Interviewer: The target is reactive intermediate/imine deaminase from Actinomycetes.

Target sequence: MPKTEIRTDEAPTPVAAFSQAVRKGNVLQVAGQVAFDPTGAIVGETVAEQTRQTLRNVNTVLAAAGASMDDVVMLRVYLTDTDHFAEMNEAYGEFMSAPFPARTTVYVGLPKGLLIEIDALAVLGD

Starting minibinder: SDEYAGLTPEERELFEERPDNPGLLYLMWNFLQAYRRGGRPVTVARLVEAFRRNYRLLARHGASREELREMARQFRSFLRKFRRYARRR

This is the structural model for those sequences.
Amino acid sequence: MPKTEIRTDEAPTPVAAFSQAVRKGNVLQVAGQVAFDPTGAIVGETVAEQTRQTLRNVNTVLAAAGASMDDVVMLRVYLTDTDHFAEMNEAYGEFMSAPFPARTTVYVGLPKGLLIEIDALAVLGD
Amino acid sequence: SDEYAGLTPEERELFEERPDNPGLLYLMWNFLQAYRRGGRPVTVARLVEAFRRNYRLLARHGASREELREMARQFRSFLRKFRRYARRR
């Protein structure tokens, strides 16, 4: 099964050797998104604001593949600070409907100014 | 592999000095991509405003004064090169 690049101008364009998302068969992996708008400006001063922009970018890339959050089986959430968890969860919940995707949340370093990163694994229908 | 492979030699000159800061790199790159497409309104004024927002966020989140000065220098260098690039077109 050949690997297909997913590309959209409605989300930030990668400047390194990676794709916004890749599809192989019924598996779709969305690359880690951060709170950039399409111009590369950081959107949001708080983790809640950045969570919303990050998930908007994830949704934009999913849509370019003909997918939606309903197809997502796993979200990996990367935070810079343990104190951000509750505020992140509140904003994150605005984007979710049951049944919820599985999730892992971990604490990492990110480039200064960025508080959160999220990647998504989707499985598309037969 | 060469992440700049889709750029003309003239366009590659804009990135001769790759920024250390990923936010600045993404800002420069996405601005150039939007300019090349020609179908979206892009202006240097909007780019400068976006840079100032990124700069303030970096300052708030622990960037040193030296890091901020270097980022600003790299941005000004990009603008100077971009203005020459844009005049040729």

Designer: Every structure and every shift in binding here is a computed prediction, with no measurement to confirm it.

Interviewer: The first step mutates the binder with E3D, R18A and L58R. What do the original residues touch?

Designer: In the loops, E3 lies against target V15 and A16, and R18 grazes V15. L58, in helix 3, meets target K112. The variant ranks far worse, with no reliable pose. Arginine might repel that lysine, but the three effects can't be separated.

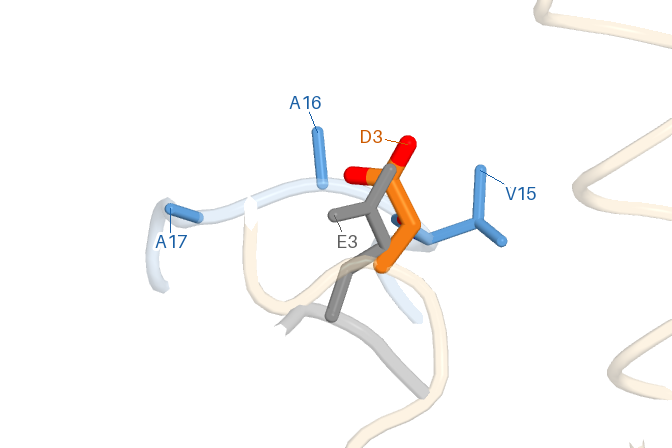
E3D overlaid on the earlier pose, with the old side chain gray, the new one orange and target V15, A16 and A17 blue. These views use one predicted model apiece and draw its polar contacts as dashes; the text counts only contacts that most of the models share.

Interviewer: What about Y4M, L25V and G62P?

Designer: L25, in helix 2, rests on target V15, while loop residues Y4 and G62 skim target V15 and K112, respectively. This set underperforms badly in silico. Its placement is uncertain, so contacts offer no explanation.

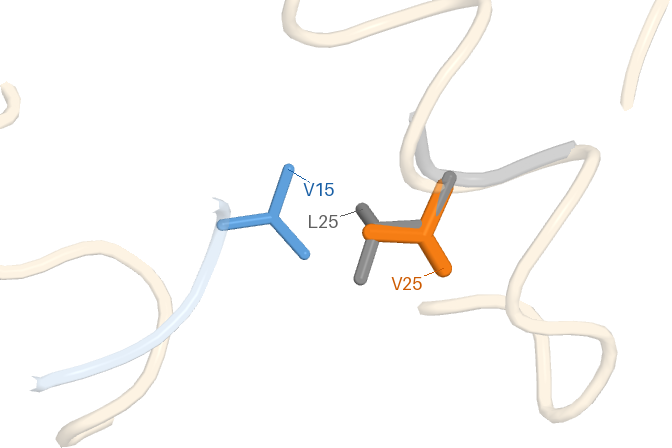
L25V beside target V15.

Interviewer: And Y4R, L25M and G62P?

Designer: These alter the same neighbors of target V15 and K112, and rank worse, again without a dependable pose. Both sets contain G62P, which could strain the loop, but neither isolates it.

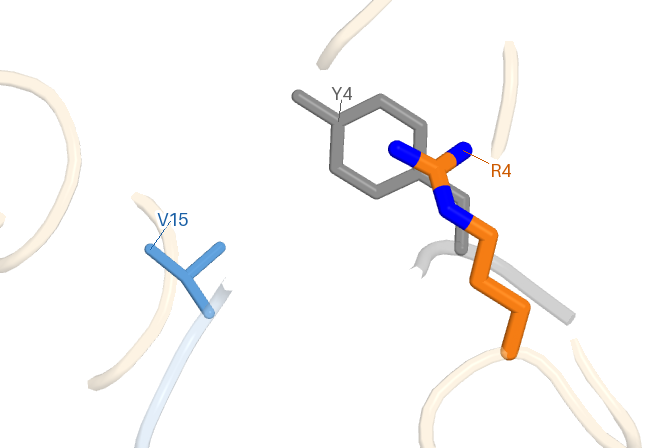
Y4R overlaid on the earlier pose near target V15.

Interviewer: How does L57R fare alone?

Designer: L57, in helix 3, contacts target I42 and E45. Arginine is predicted to be very harmful, and no clear binding mode emerges. Despite the nearby acid, this spot probably needs nonpolar packing.

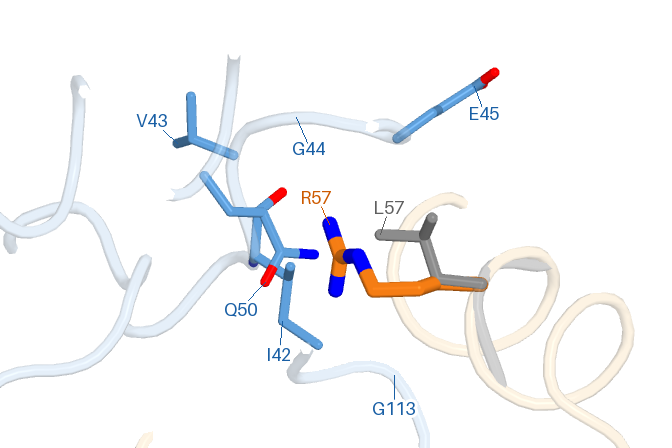
L57R overlaid on the earlier pose near target I42, E45 and G113.

Interviewer: What does E3P do?

Designer: It replaces the glutamate beside target V15 and A16, and ranks about level with the baseline, still the starting design. Proline keeps both contacts, suggesting the charge is dispensable.

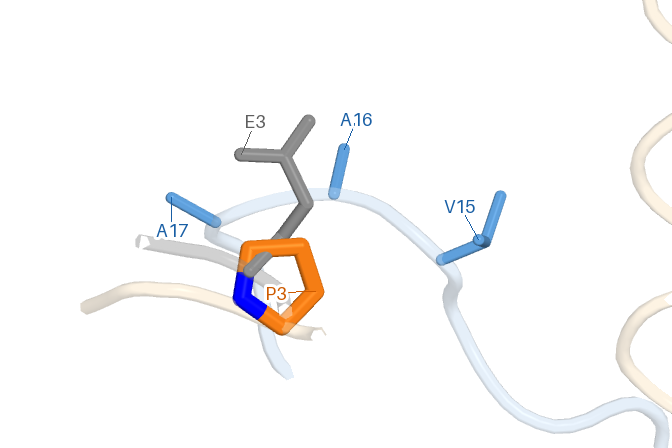
E3P beside target V15, A16 and A17.

Interviewer: And S1W, at the binder's tip?

Designer: S1 has no lasting contact with the target. The mutation is predicted to be harmless, but brings no gain and isn't kept. Tryptophan touches target V15 and hydrogen-bonds to its backbone, while binder N30 trades target P12 for P38. Added contacts need not improve a design.

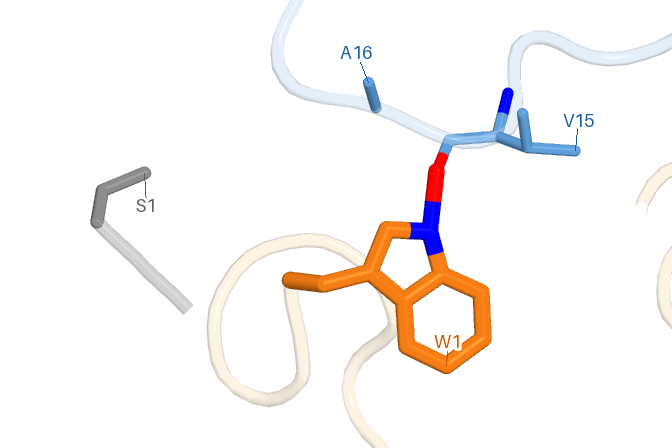
S1W near target V15 and A16, with the old binder overlaid on the new pose.

Interviewer: Next come P22G, W29Q and N54M.

Designer: In helix 2, P22 meets target P111, and W29 covers target T13 and V15 while hydrogen-bonding to the P14 backbone. In helix 3, N54 touches target A41 and I42 and hydrogen-bonds to the G40 and I42 backbone. The combination ranks far worse and has no trustworthy pose. Losing the aromatic ring or the asparagine's bonds could be responsible.

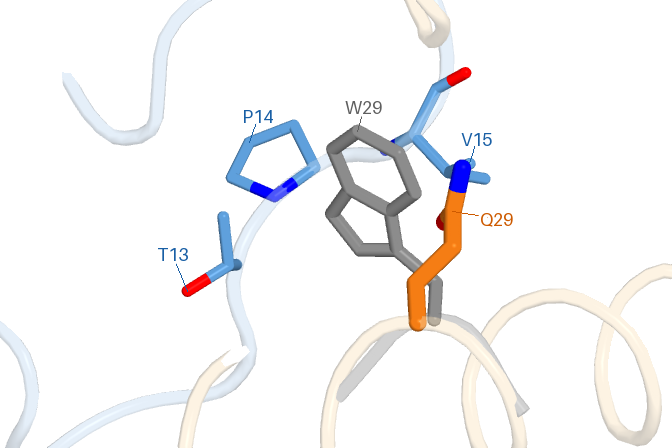
W29Q overlaid on the earlier pose near target T13, P14 and V15.

Interviewer: What happens with L57I?

Designer: This changes the leucine against target I42 and E45, and it outperforms the start in silico, becoming the baseline. Isoleucine keeps both contacts and adds target G113. Binder L58 takes over from H61 against G113, binder R56 forms a salt bridge with target E45, and binder N30 reaches target P38. Branching closer to the backbone may fit better while preserving nonpolar character.

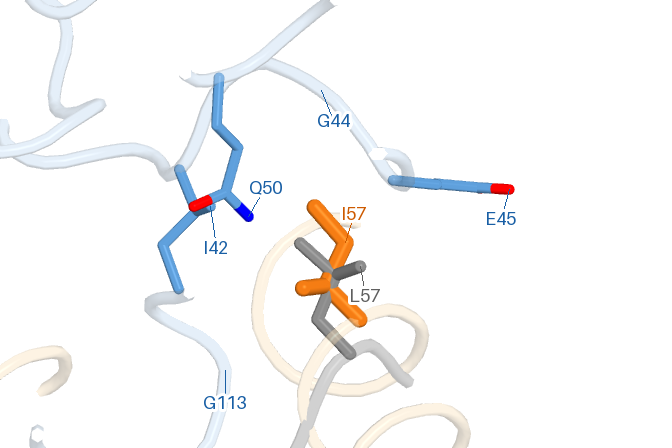
L57I among target I42, E45 and G113.

Interviewer: And Y35F, in helix 2?

Designer: Y35 makes no persistent target contact, and the mutation leaves the ranking essentially unchanged, so it isn't adopted. Phenylalanine stays off the target too, though binder Q33 gains a contact with target T13 and binder N30 loses target P38. The hydroxyl seems unimportant.

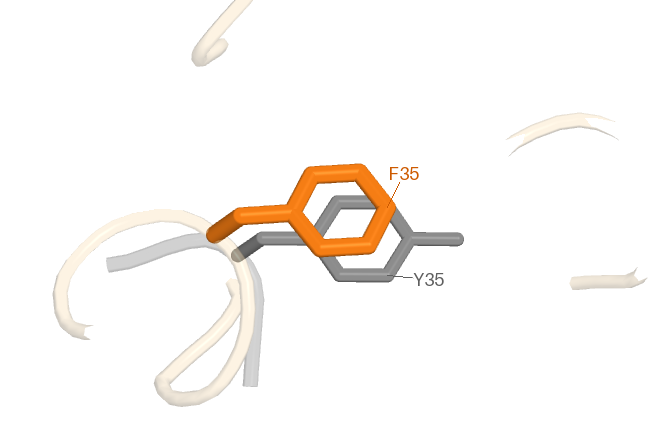
Y35F, with no target residue close enough to draw.

Interviewer: What about P22I?

Designer: P22 sits against target P111. The swap is predicted to be neutral, and proline stays. Isoleucine makes the same contact, so either nonpolar side chain apparently serves.

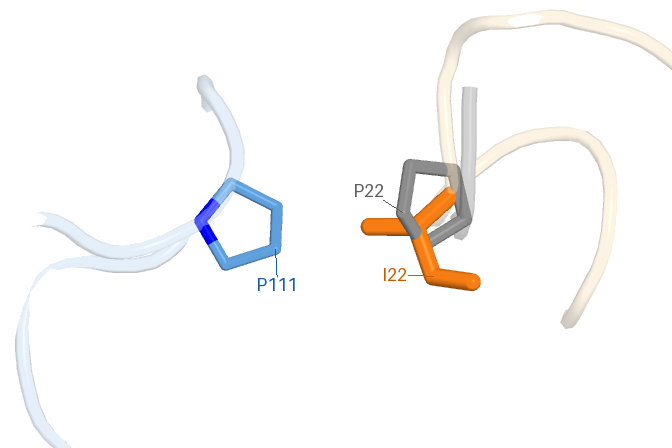
P22I beside target P111.

Interviewer: The next step combines E3P, G23V and F31Y.

Designer: E3 contacts target V15 and A16. In helix 2, G23 only brushes target F36 and G40, as F31 does target T39. The trio ranks far better and joins I57 in the baseline. P3 keeps the glutamate's contacts, V23 nestles against target F36, I42 and L114, and Y31 settles onto target T39, while binder N30 loses target P38. Valine plausibly fills a hydrophobic gap. E3P alone is neutral on the starting design, which points toward the other two without separating them.

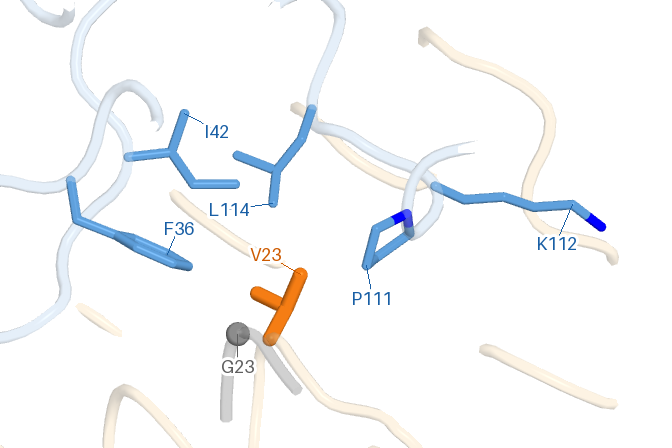
G23V among target F36, I42 and L114.

Interviewer: How about Y31I?

Designer: Y31 leans on target T39, and replacing it is predicted to be harmful. Isoleucine hardly reaches that threonine, suggesting that tyrosine's longer aromatic side chain contributes.

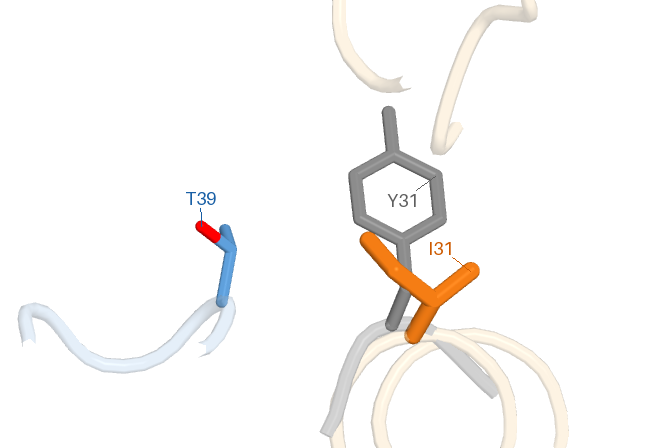
Y31I beside target T39.

Interviewer: And L58F?

Designer: L58 now touches target K112 and G113. Phenylalanine ranks about the same and isn't retained. It keeps only K112, with binder H61 picking up G113. Binder V23 loses target F36, and target E45 loses its packing with binder R60 and its backbone bond to binder H61. This region appears to tolerate some rearrangement.

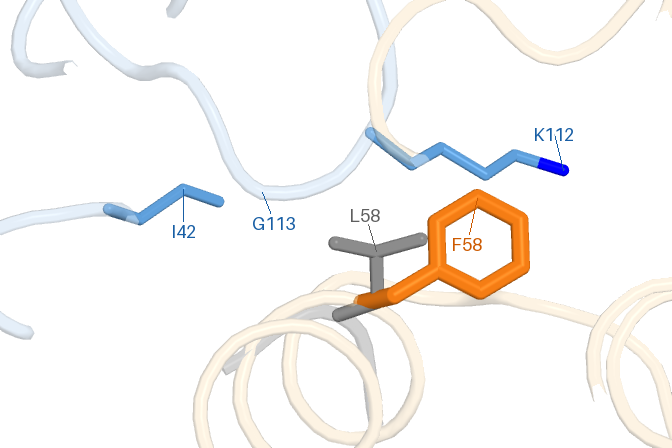
L58F near target I42, K112 and G113.

Interviewer: What comes of P3D, R18A and N54L?

Designer: P3 lies on target V15 and A16, binder R18 has no stable partner there, and binder N54 bonds to the backbone of target G40 and I42. The variant underperforms severely in silico, with no convincing pose. Leucine, like methionine earlier, cannot supply the asparagine's hydrogen bonds, though neither mutation appears alone.

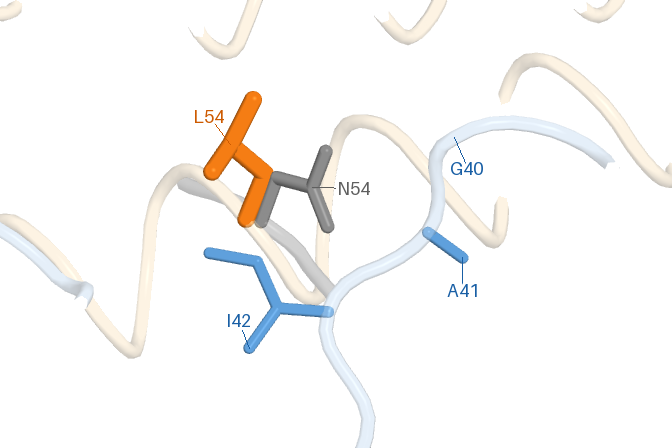
N54L overlaid on the earlier pose near target G40, A41 and I42.

Interviewer: Next are L27S, Y31L and I57T.

Designer: In helix 2, L27 covers target G40 and Y31 meets target T39. Binder I57 contacts target I42, E45 and G113. Together the mutations rank far worse. S27 hydrogen-bonds to the T39 backbone, but L31 disengages and T57 loses E45. Binder N30 and N54 also lose their packing on T39 and I42, respectively. A new polar bond probably can't repay so much lost packing.

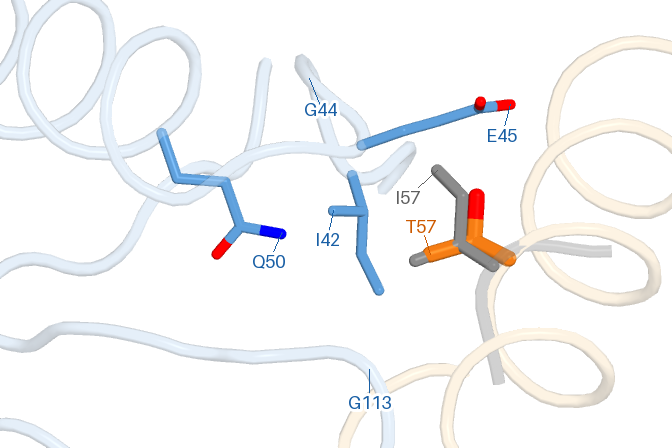
I57T near target I42, E45 and G113.

Interviewer: What about W29M, N30R and E67W?

Designer: W29 spans target T13 to V15. Its neighbor N30 touches target P12, T13 and T39 and bonds to the T13 backbone. E67, in helix 4, forms a salt bridge with target K112. This step is predicted to be strongly harmful. M29 retains only V15, R30 still touches T13 but bonds to the backbone of target P38, and W67 meets K112 without pairing charges. Binder L25 and R37 lose packing on target V15 and D9, respectively. Disrupted polar pairings are a likely cause.

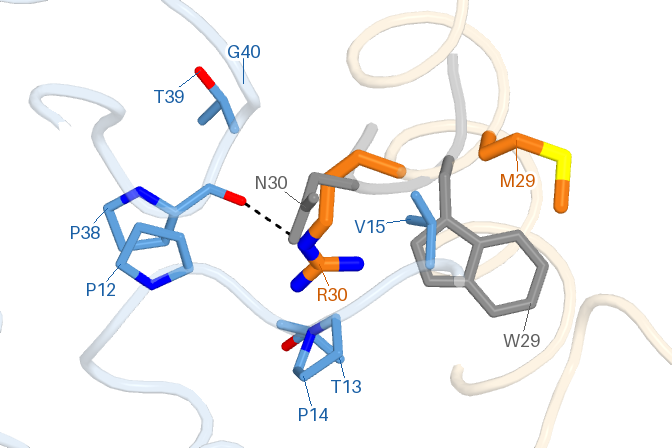
N30R and W29M near target T13, P14, V15 and P38.

Interviewer: And P22A, V23A and Y31F?

Designer: P22 meets target P111, V23 sits against target F36, I42 and L114, and Y31 touches target T39. The result ranks worse than the baseline. A22 keeps its contact and F31 makes a backbone-to-backbone hydrogen bond with T39, but A23 only skims the surface. Alanine may underfill the hydrophobic patch, though the other mutations could contribute.

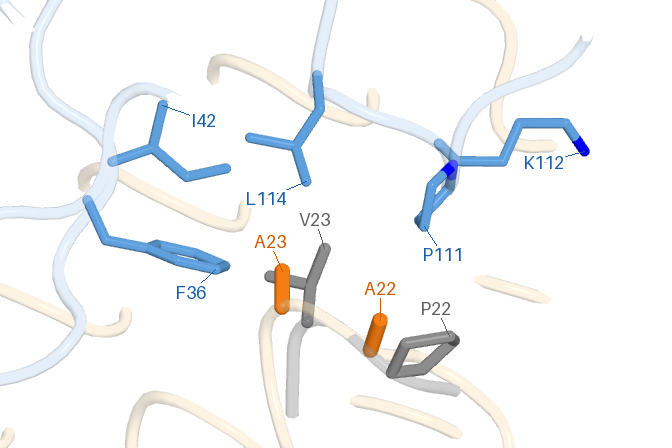
V23A and P22A near target F36, I42, P111 and L114.

Interviewer: How do Y26W, N30Q and E67W fare?

Designer: Y26, in helix 2, contacts target P12 and F36. N30 bonds to target T13, and E67 pairs with target K112. In silico, the variant underperforms by a wide margin. W26 spreads across target P12 to V15, F18 and F36, Q30 keeps the bond and adds target G40, and binder W29 gains packing on target P14. However, binder V23 loses target L114, binder Y31 loses target T39, and W67 touches K112 without a salt bridge. The extra bulk may displace useful neighbors, or the lost charge may matter.

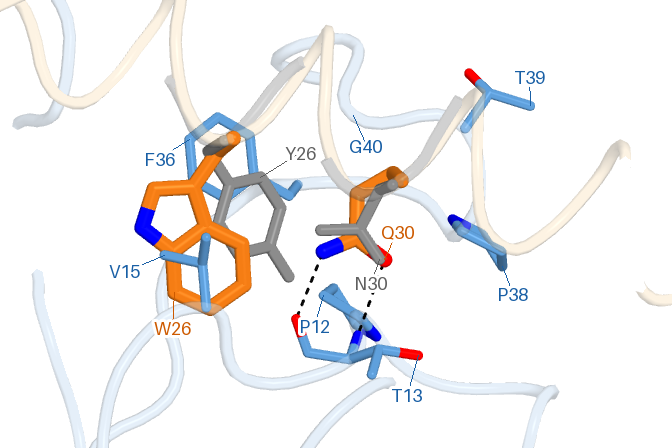
Y26W and N30Q near target P12, T13, F36 and T39.

Interviewer: What does P3L do?

Designer: P3 rests on target V15 and A16. Leucine is predicted to be harmless but no improvement, so proline stays. It touches only V15, suggesting a permissive position.

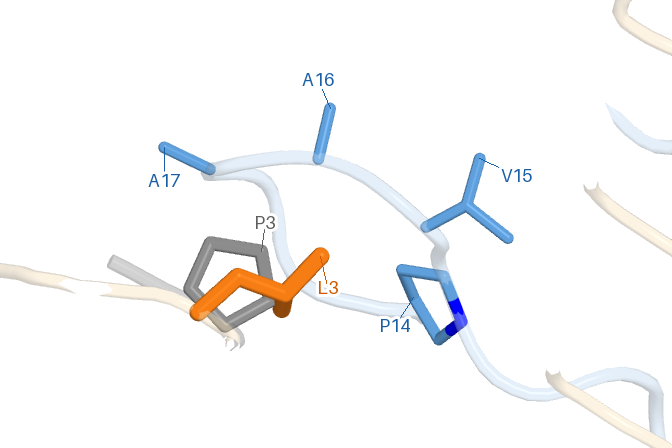
P3L near target V15 and A16.

Interviewer: Which design is best overall?

Designer: The one carrying E3P, G23V, F31Y and L57I, which ranks far better than the start and has a confidently predicted interface.

Its sequence: SDPYAGLTPEERELFEERPDNPVLLYLMWNYLQAYRRGGRPVTVARLVEAFRRNYRILARHGASREELREMARQFRSFLRKFRRYARRR

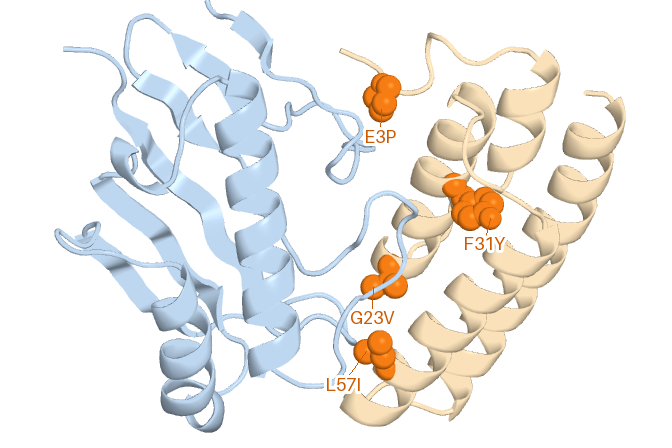
The final complex, with the target pale blue, the binder pale orange and side chains differing from the start as orange spheres.

Interviewer: What does this target want from a binder?

Designer: The predictions favor an interface carried by helices 2 and 3, with compact, branched nonpolar side chains around target I42. Binder V23 also reaches target F36 and L114, and binder I57 reaches target E45 and G113. Against target T39, they prefer tyrosine to isoleucine at binder position 31.

They also favor keeping binder W29, N30 and N54, which hydrogen-bond to the target's backbone, along with L27 on target G40 and E67 opposite target K112, although that evidence comes from combined mutations. Binder R37 and R60 form modelled salt bridges with target D9 and E45, but their importance is untested.

Binder positions 1, 3, 22, 35 and 58 tolerate the single mutations tried. The predictions argue against arginine at 57, and against combinations that shrink the central packing residues, remove backbone hydrogen bonds, or add bulk while sacrificing a salt bridge.